# Mutating a helical minibinder against TsaE

The starting design is a 67-residue minibinder that lays its first helix against the tRNA threonylcarbamoyladenosine biosynthesis protein TsaE, at a site made of helices and loops. All structures and binding outcomes here come from computation, not experiment.

Target sequence: MKITIHSDSVEETRNLGRVVGSNISPGDILLLTGGLGAGKTTLTQGILWGLGSEEYARSPTFVLVNEYHARIPVYHMDLYRLDSFEDIDGLGLEDYLFGEGLCVIEWADKAQGYFPLDHVDISIEAVSDSARLFTLEAEDGGREQLLSALSELKERISED

Starting binder: ESRAIRRFRRRVEWLLRRGRRAYERSGDPEAIERAYDAVEAEYRRAKGGSREMREAMEEIIAEFKAQ

Predicted starting complex, target first:
């Protein structure tokens, strides 16, 4: 699966997150990459809404893991301060990565190659002050519902 | 393929790749053997340890050894 979605506002980014959150499965791992202020936490807010949570998403930059309660637990992590693979092994993330919750991991490119191969990559590129380009990528198979929902969203945006 | 089998495959792959990384850092071949031990332990812990899980484990190990 590989699909690119444009967003021109915080509201559109949250709606993309809602589509993602409505179409993920327990145990899924989302790896978010993008610069400071790119929209990672805004997307995460939408994901929480798609999972039926009313909690506010907060950046976990100064804490290792924020936990939110939704239809399944959501573990929101930030690797911004990670210096090495040896450091990540010592963080005890294994129980989150192989549990039944959703992992949403910011700055995941800091630990490229560490995570299970079965994950969804979401890269965020700032095109302008308000515009973002989201590229969602995963290995083929097992995510047909998510791809279908994203394709429908992309078509709706293109018609505007 | 069931969610249980997919989750099991994911963990087996991860354990083997972790062992390979440890071997690449240290040069110690025992890092690979510890990874095989961890995979076997994961299989035994999966009480529904079906023929499907054993077949998946053996397939992944064979692919790993071929690299």
């Amino acid at each position: 699966m590989k699909i690119t979605i444009h967003s021109d506002s915080v509201e559109e980014t949250r709606n993309l997150g809602r589509v993602v959150g409505s179409n993920i499965s327990p145990g899924d791992i989302l790896l978010l990459t993008g610069g400071l202020g790119a929209g990672k936490t805004t997307l995460t807010q939408g994901i929480l809404w798609g999972l039926g949570s009313e909690e506010y998403a907060r950046s976990p930059t100064f804490v290792l893991v924020n936990e939110y309660h939704a239809r399944i637990p959501v573990y929101h992590m930030d690797l911004y301060r990670l210096d090495s693979f040896e450091d990540i092994d010592g963080l005890g993330l294994e129980d989150y990565l192989f549990g039944e919750g959703l992992c949403v991991i910011e700055w995941a490119d800091k630990a490229q190659g560490y995570f299970p191969l079965d994950h969804v990559d979401i890269s965020i590129e700032a095109v302008s002050d308000s515009a973002r380009l989201f590229t969602l990528e995963a290995e083929d198979g097992g995510r047909e519902q998510l791809l279908s929902a994203l394709s429908e969203l992309k078509e709706r945006i293109s018609e505007d | 393929e069931s969610r249980a089998i997919r989750r099991f495959r994911r963990r087996v792959e991860w354990l083997l790749r972790r062992g390979r990384r440890a071997y690449e850092r240290s040069g110690d071949p025992e890092a690979i053997e510890r990874a095989y031990d961890a995979v076997e332990a994961e299989y035994r812990r999966a009480k529904g340890g079906s023929r499907e899980m054993r077949e998946a484990m053996e397939e992944i190990i064979a692919e790993f050894k071929a690299q």

Binder W14 sits mid-interface, among target E94, F98, Y114 and P116, with binder arginines around it. R7, R10, R17 and R21 hydrogen-bond to the target's backbone, R11 leans on target F98, and R10 and R18 form salt bridges with target D118 and E94, respectively. Each round mutates the current lead, the best binder so far, and is judged against it.

## Round 1: W14H

Histidine replaces the central tryptophan, which rests on target E94, F98, Y114 and P116 and hydrogen-bonds to the Y114 backbone. The variant is a poorer predicted binder, so W14 stays. The model cannot place the mutant reliably, leaving no new contacts to read. Presumably the smaller, more polar ring cannot cover this largely hydrophobic patch as the indole does.

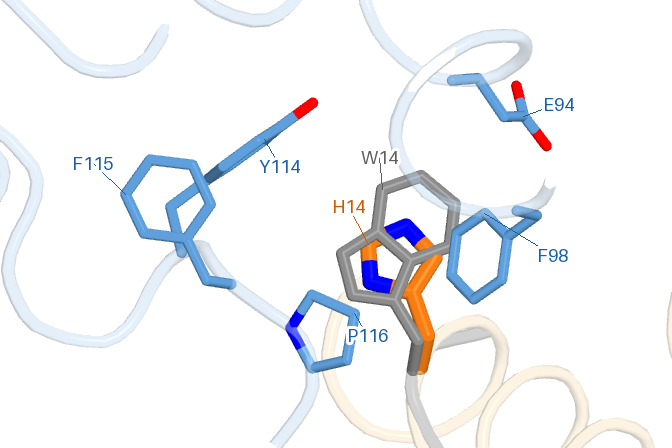
W14H laid onto the earlier pose, with the old side chain gray, the new one orange, and target E94, F98, Y114, F115 and P116 blue. Each close-up shows one of several predicted models, with close polar atoms joined by dashes; some don't hold up in repeat predictions, and the text doesn't count them.

## Round 2: R10M

Binder R10 lies across target F98, P116 and D118, pairs with D118 and hydrogen-bonds to the G27 backbone, while sitting near target R143. Methionine here outperforms it in silico, and R10M enters the current lead.

M10 keeps the packing without the polar bonds, and binder R21 gains a salt bridge to target D89. Removing a positive charge beside R143 plausibly repays what is lost.

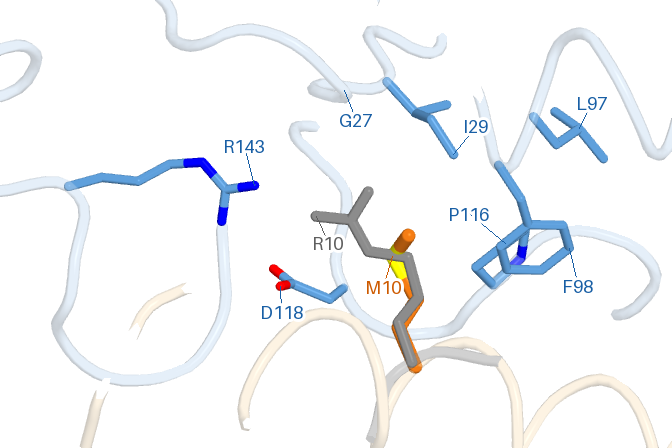
R10M among target G27, F98, P116, D118 and R143.

## Round 3: R11K

In the current lead, binder R11 rests on target F98 and forms a salt bridge with E94. With lysine, the design is more likely to bind, by the model, and the mutation is carried forward. K11 preserves both interactions and also packs against E94. The shorter side chain may simply fit this space better while supplying the same charge.

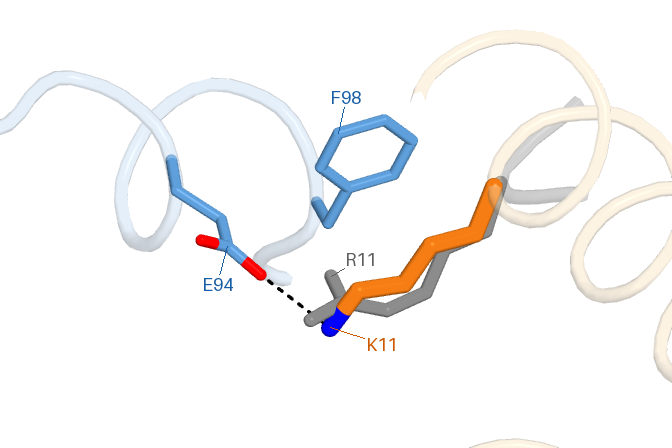
R11K beside target E94 and F98.

## Round 4: R21H

Binder R21, which contacts target F85 and Y114 and pairs with D89, becomes histidine. Predicted binding is essentially unchanged, and the current lead stands.

H21 retains only the F85 contact, but binder R18 and R25 gain salt bridges to target D89 and E86, respectively. These neighbors seem to make up for the missing arginine.

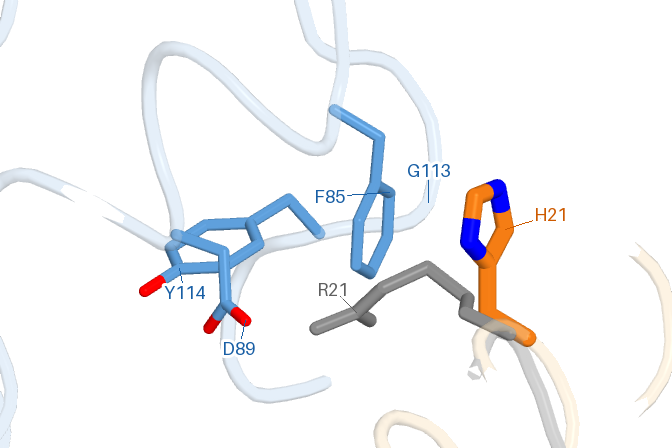
R21H with target F85, D89, G113 and Y114.

## Round 5: R18K

Lysine replaces binder R18, a salt-bridge partner of target E94. The two versions perform about equally in silico, so arginine remains. K18 gives up that bridge and only grazes target D89. The bridge apparently adds little at this stage, perhaps because binder K11 also pairs with E94.

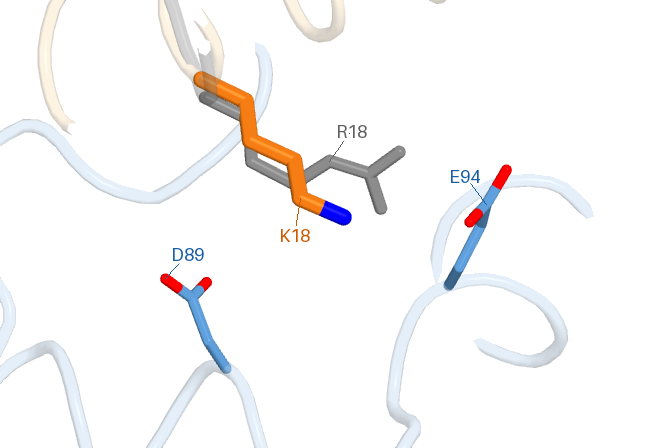
R18K near target D89 and E94.

## Round 6: R3F

Near the binder's N-terminus, R3 hydrogen-bonds to the backbone of target P26 and pairs with E100. Phenylalanine makes neither a better nor a poorer predicted binder and is not adopted.

F3 lies against E100. Binder R7 loses its own E100 salt bridge but settles onto target G27 and F98 and hydrogen-bonds to the L97 backbone. The gains and losses appear to cancel.

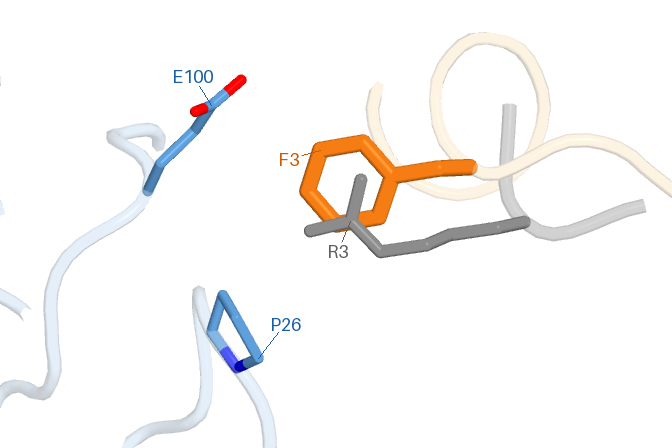
R3F next to target P26 and E100.

## Round 7: R7I and R21W

Binder R7 hydrogen-bonds to the backbone of target F98 and G99 and pairs with E100, while binder R21 meets target F85, Y114 and D89. Changing them to isoleucine and tryptophan gives a design that underperforms in silico, and neither mutation is kept.

I7 makes no lasting contact. W21 spreads over target F85, A111, G113 and Y114 and bonds to the Q112 backbone. Among other shifts, binder R18 swaps target E94 for D89, and binder R3 releases target P26. Losing the polar anchors near the N-terminus may outweigh the added packing, but the two mutations cannot be judged separately.

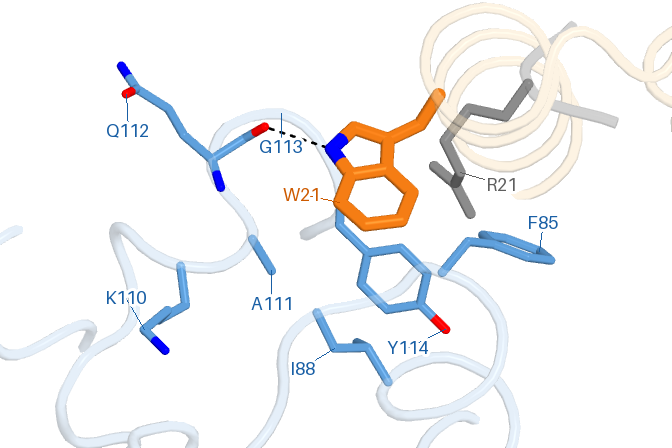
R21W with target F85, A111, Q112, G113 and Y114.

## Round 8: E13K

Binder E13 only brushes target L117, and lysine reverses its charge. By the model, the variant is less likely to bind, so glutamate stays. K13 finds no stable partner, and binder M10 moves from target F98 to L117. That shift may matter, as may adding positive charge to an arginine-rich helix, but the contacts offer no firm explanation.

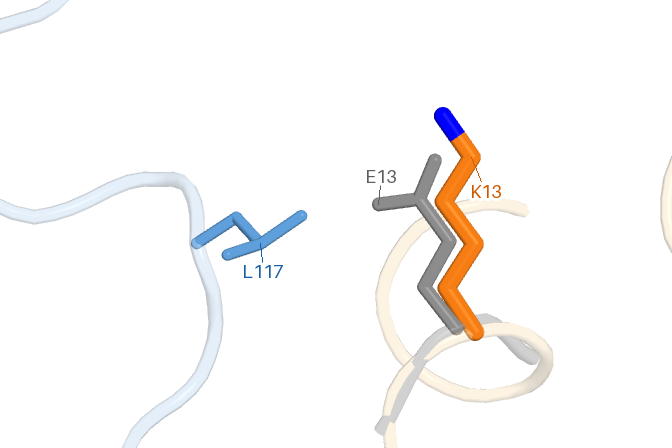
E13K beside target L117.

## Round 9: K47R

K47 lies in a binder loop and has no persistent contact with TsaE. Arginine leaves the prediction about where it was, and the current lead is unchanged. R47 does not engage the target either, as expected for a conservative swap away from the interface.

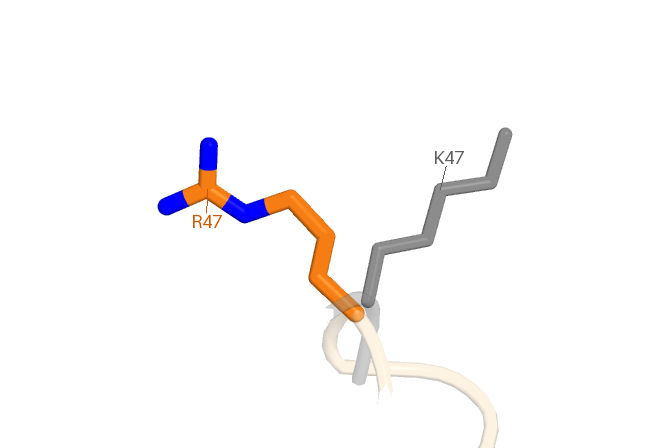
K47R, with no target residue close enough to draw.

## Round 10: M10Y

Binder M10, resting on target F98, P116 and D118, now becomes tyrosine. The result is a better predicted binder and takes over as the current lead.

Y10 leaves F98 and P116 to lie along target L117 and D118. Like methionine, it avoids the original positive charge near target R143, and its broad ring with a polar tip probably suits this partly polar loop better.

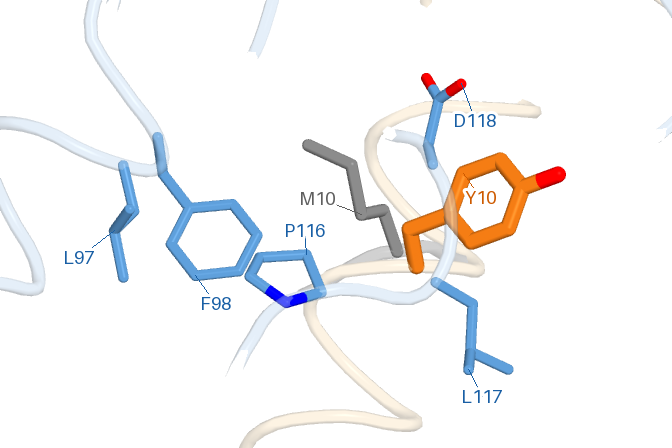
M10Y with target F98, P116, L117 and D118.

## Round 11: R21Q and R25Y

Binder R21 and R25, a helical turn apart, both pair with target D89 at this point, with R21 also touching target Y114 and R25 touching E86. They become glutamine and tyrosine. Together the mutations outperform the current lead in silico, and both are carried forward.

Q21 meets target F85 and hydrogen-bonds to the G113 backbone. Y25 covers target F85 and E86 and hydrogen-bonds to the latter. Binder R18 takes over the D89 salt bridge and packs against F85 and D89. The benefit likely comes from enclosing F85 while easing the crowding of arginines, though neither mutation can claim it alone.

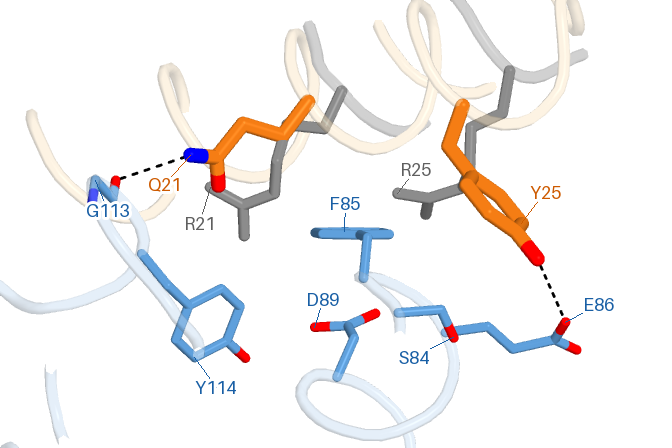
R21Q and R25Y with target F85, E86, D89, G113 and Y114.

## Round 12: R3K and K11I

Binder R3, which holds the target's P26 backbone and E100, becomes lysine. Binder K11, which lies on target E94 and F98 and pairs with E94, becomes isoleucine. This design is far less likely to bind, by the model, and is dropped.

The binder sits differently, with K3 just reaching target D89 and I11 against target F98 and P116. Since position 3 tolerates phenylalanine in round 6, the lost charge at 11 is the likelier culprit, but that is not tested alone.

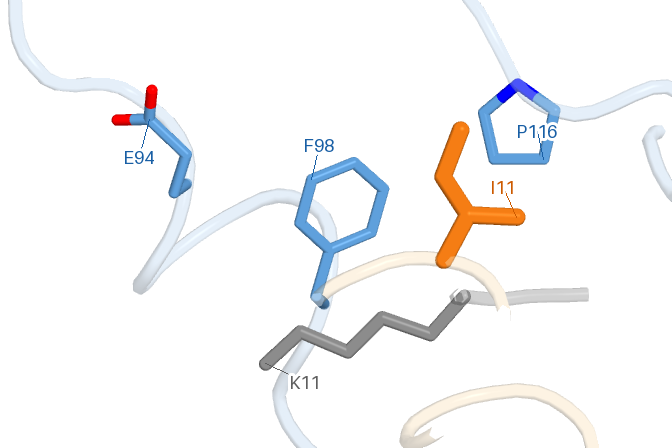
K11I with target E94, F98 and P116.

## Round 13: R17Q

Binder R17 hydrogen-bonds to the target backbone at G113 and F115. Glutamine gives a poorer predicted binder, so arginine is retained. Q17 reaches only G113, and binder E13 loses its packing on target L117. Arginine's length and branching hydrogen-bond donors probably let it span the loop's carbonyls in a way the shorter amide cannot.

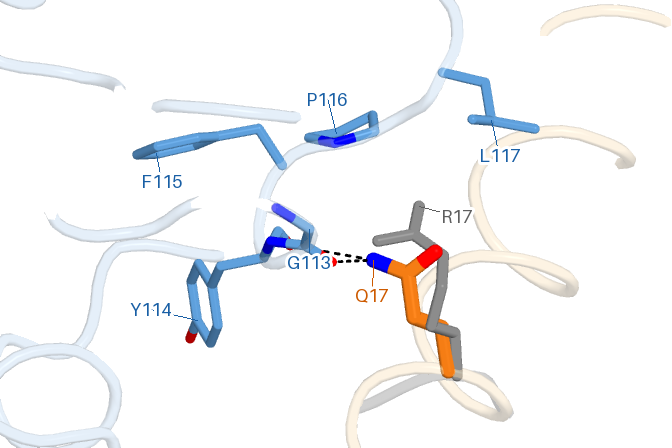
R17Q alongside target residues G113 through L117.

## Round 14: R18F

By now binder R18 lies against target F85, D89 and Y114 and forms salt bridges with D89 and E94. Phenylalanine in its place underperforms badly in silico, and R18 stays.

No trustworthy bound arrangement emerges. A nonpolar ring would presumably leave the target's carboxylates poorly compensated. Lysine's neutral result in round 5, albeit in an earlier design, also fits a need for positive charge.

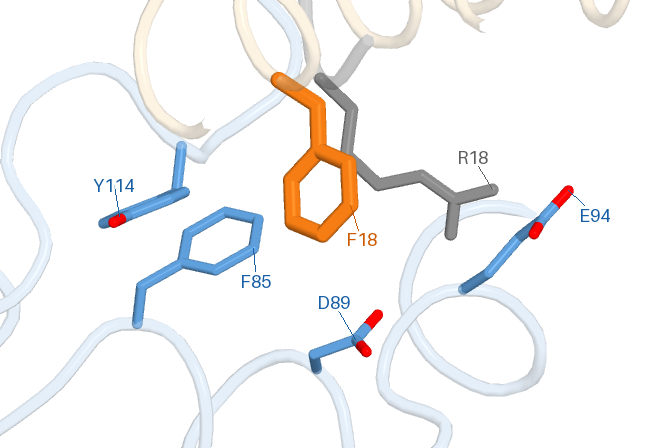
R18F with target F85, D89, E94 and Y114.

## Round 15: L15A and Y25F

Alanine replaces binder L15, which skims target E94, and phenylalanine replaces binder Y25, which covers target F85 and E86 and hydrogen-bonds to E86. The pair makes a much poorer predicted binder and is discarded.

A15 has no lasting contact, and F25 keeps only its packing on E86. The center loosens too: binder K11 and R18 lose interactions with E94, and binder W14 leaves target L97, although binder Y10 gains a hydrogen bond to target E139. The missing hydroxyl, lost support from leucine, or both could be responsible.

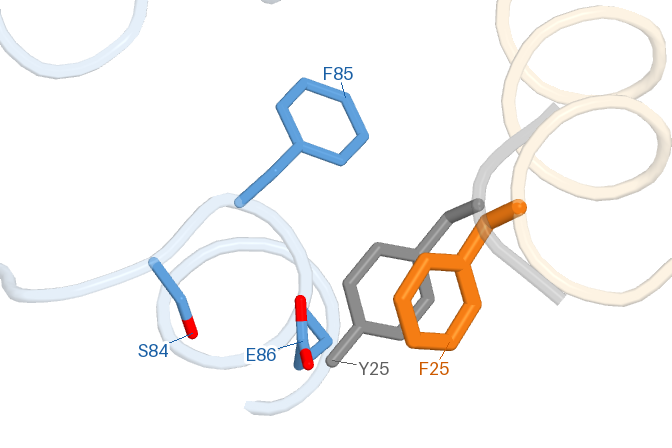
Y25F beside target S84, F85 and E86.

## Round 16: E13K

The charge reversal returns, now in a design where binder E13 sits against target L117. It underperforms in silico by a wide margin, and E13 is kept.

K13 again fails to engage, while binder Y10 gains a hydrogen bond to target E139. These small changes hardly explain so large a drop. Both attempts would fit a role for glutamate in balancing the positive charges along its own helix.

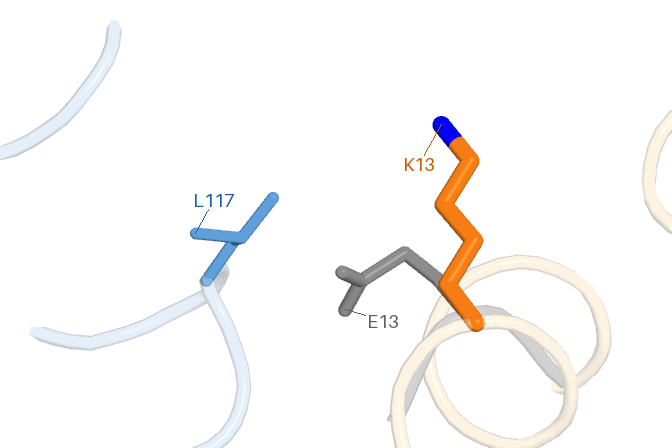
E13K and target L117.

## Round 17: Y10P

Binder Y10 lies along target L117 and D118 and now hydrogen-bonds to D140. With proline, the model finds binding far less likely, so tyrosine remains.

P10 makes only glancing contact with target F98. Binder R3 loses target P26 and E100, and binder R7 loses its bond to the F98 backbone. Proline lacks the backbone NH that a helix relies on, so it probably distorts the N-terminal turns as well as removing the ring.

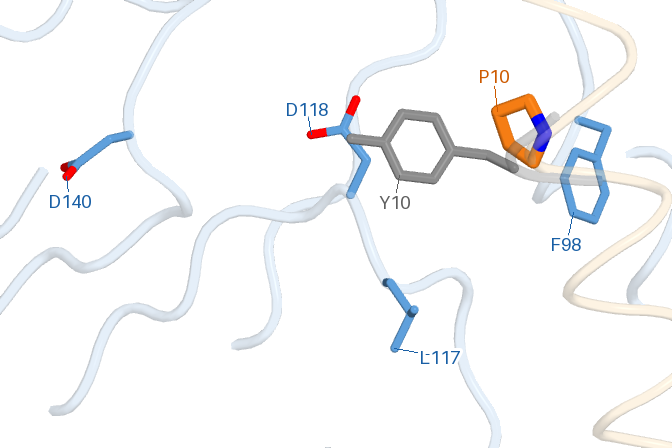
Y10P with target F98, L117, D118 and D140.

## The final design: R10Y, R11K, R21Q and R25Y

The best design overall comes from round 11. It is a far better predicted binder than the start, and its interface is modelled with confidence.

Final binder: ESRAIRRFRYKVEWLLRRGRQAYEYSGDPEAIERAYDAVEAEYRRAKGGSREMREAMEEIIAEFKAQ

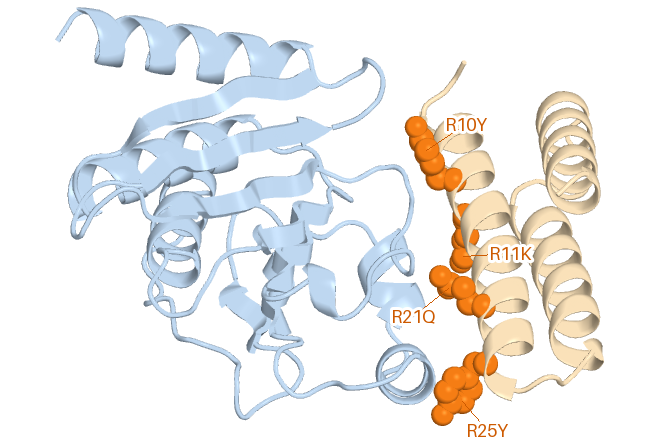
The final complex, with the target pale blue, the binder pale orange and side chains that differ from the start as orange spheres.

## What TsaE wants from a binder

The predictions favor a helix centered on tryptophan at 14, covering target L97, F98 and Y114 through P116. Positive charges belong beside it where they meet acids: lysine at 11 for target E94, and arginine at 18 for target D89 and E94. Arginine at 17 suits the backbone of target G113 and F115. Binder R3 and R7 hold target E100 and nearby backbone, though position 3 also accepts phenylalanine.

Elsewhere, neutral side chains fare better than the starting arginines. The model prefers tyrosine at 10, against target L117 and D118, and the combination of glutamine at 21 and tyrosine at 25 around target F85 and E86.

The predictions argue against shrinking the binder's side chains at 14 or 17, putting a nonpolar ring at 18, reversing the charge of glutamate 13, or placing proline at 10. Isoleucine at 7 or 11, alanine at 15 and phenylalanine at 25 also warrant caution, though each loses only as part of a pair.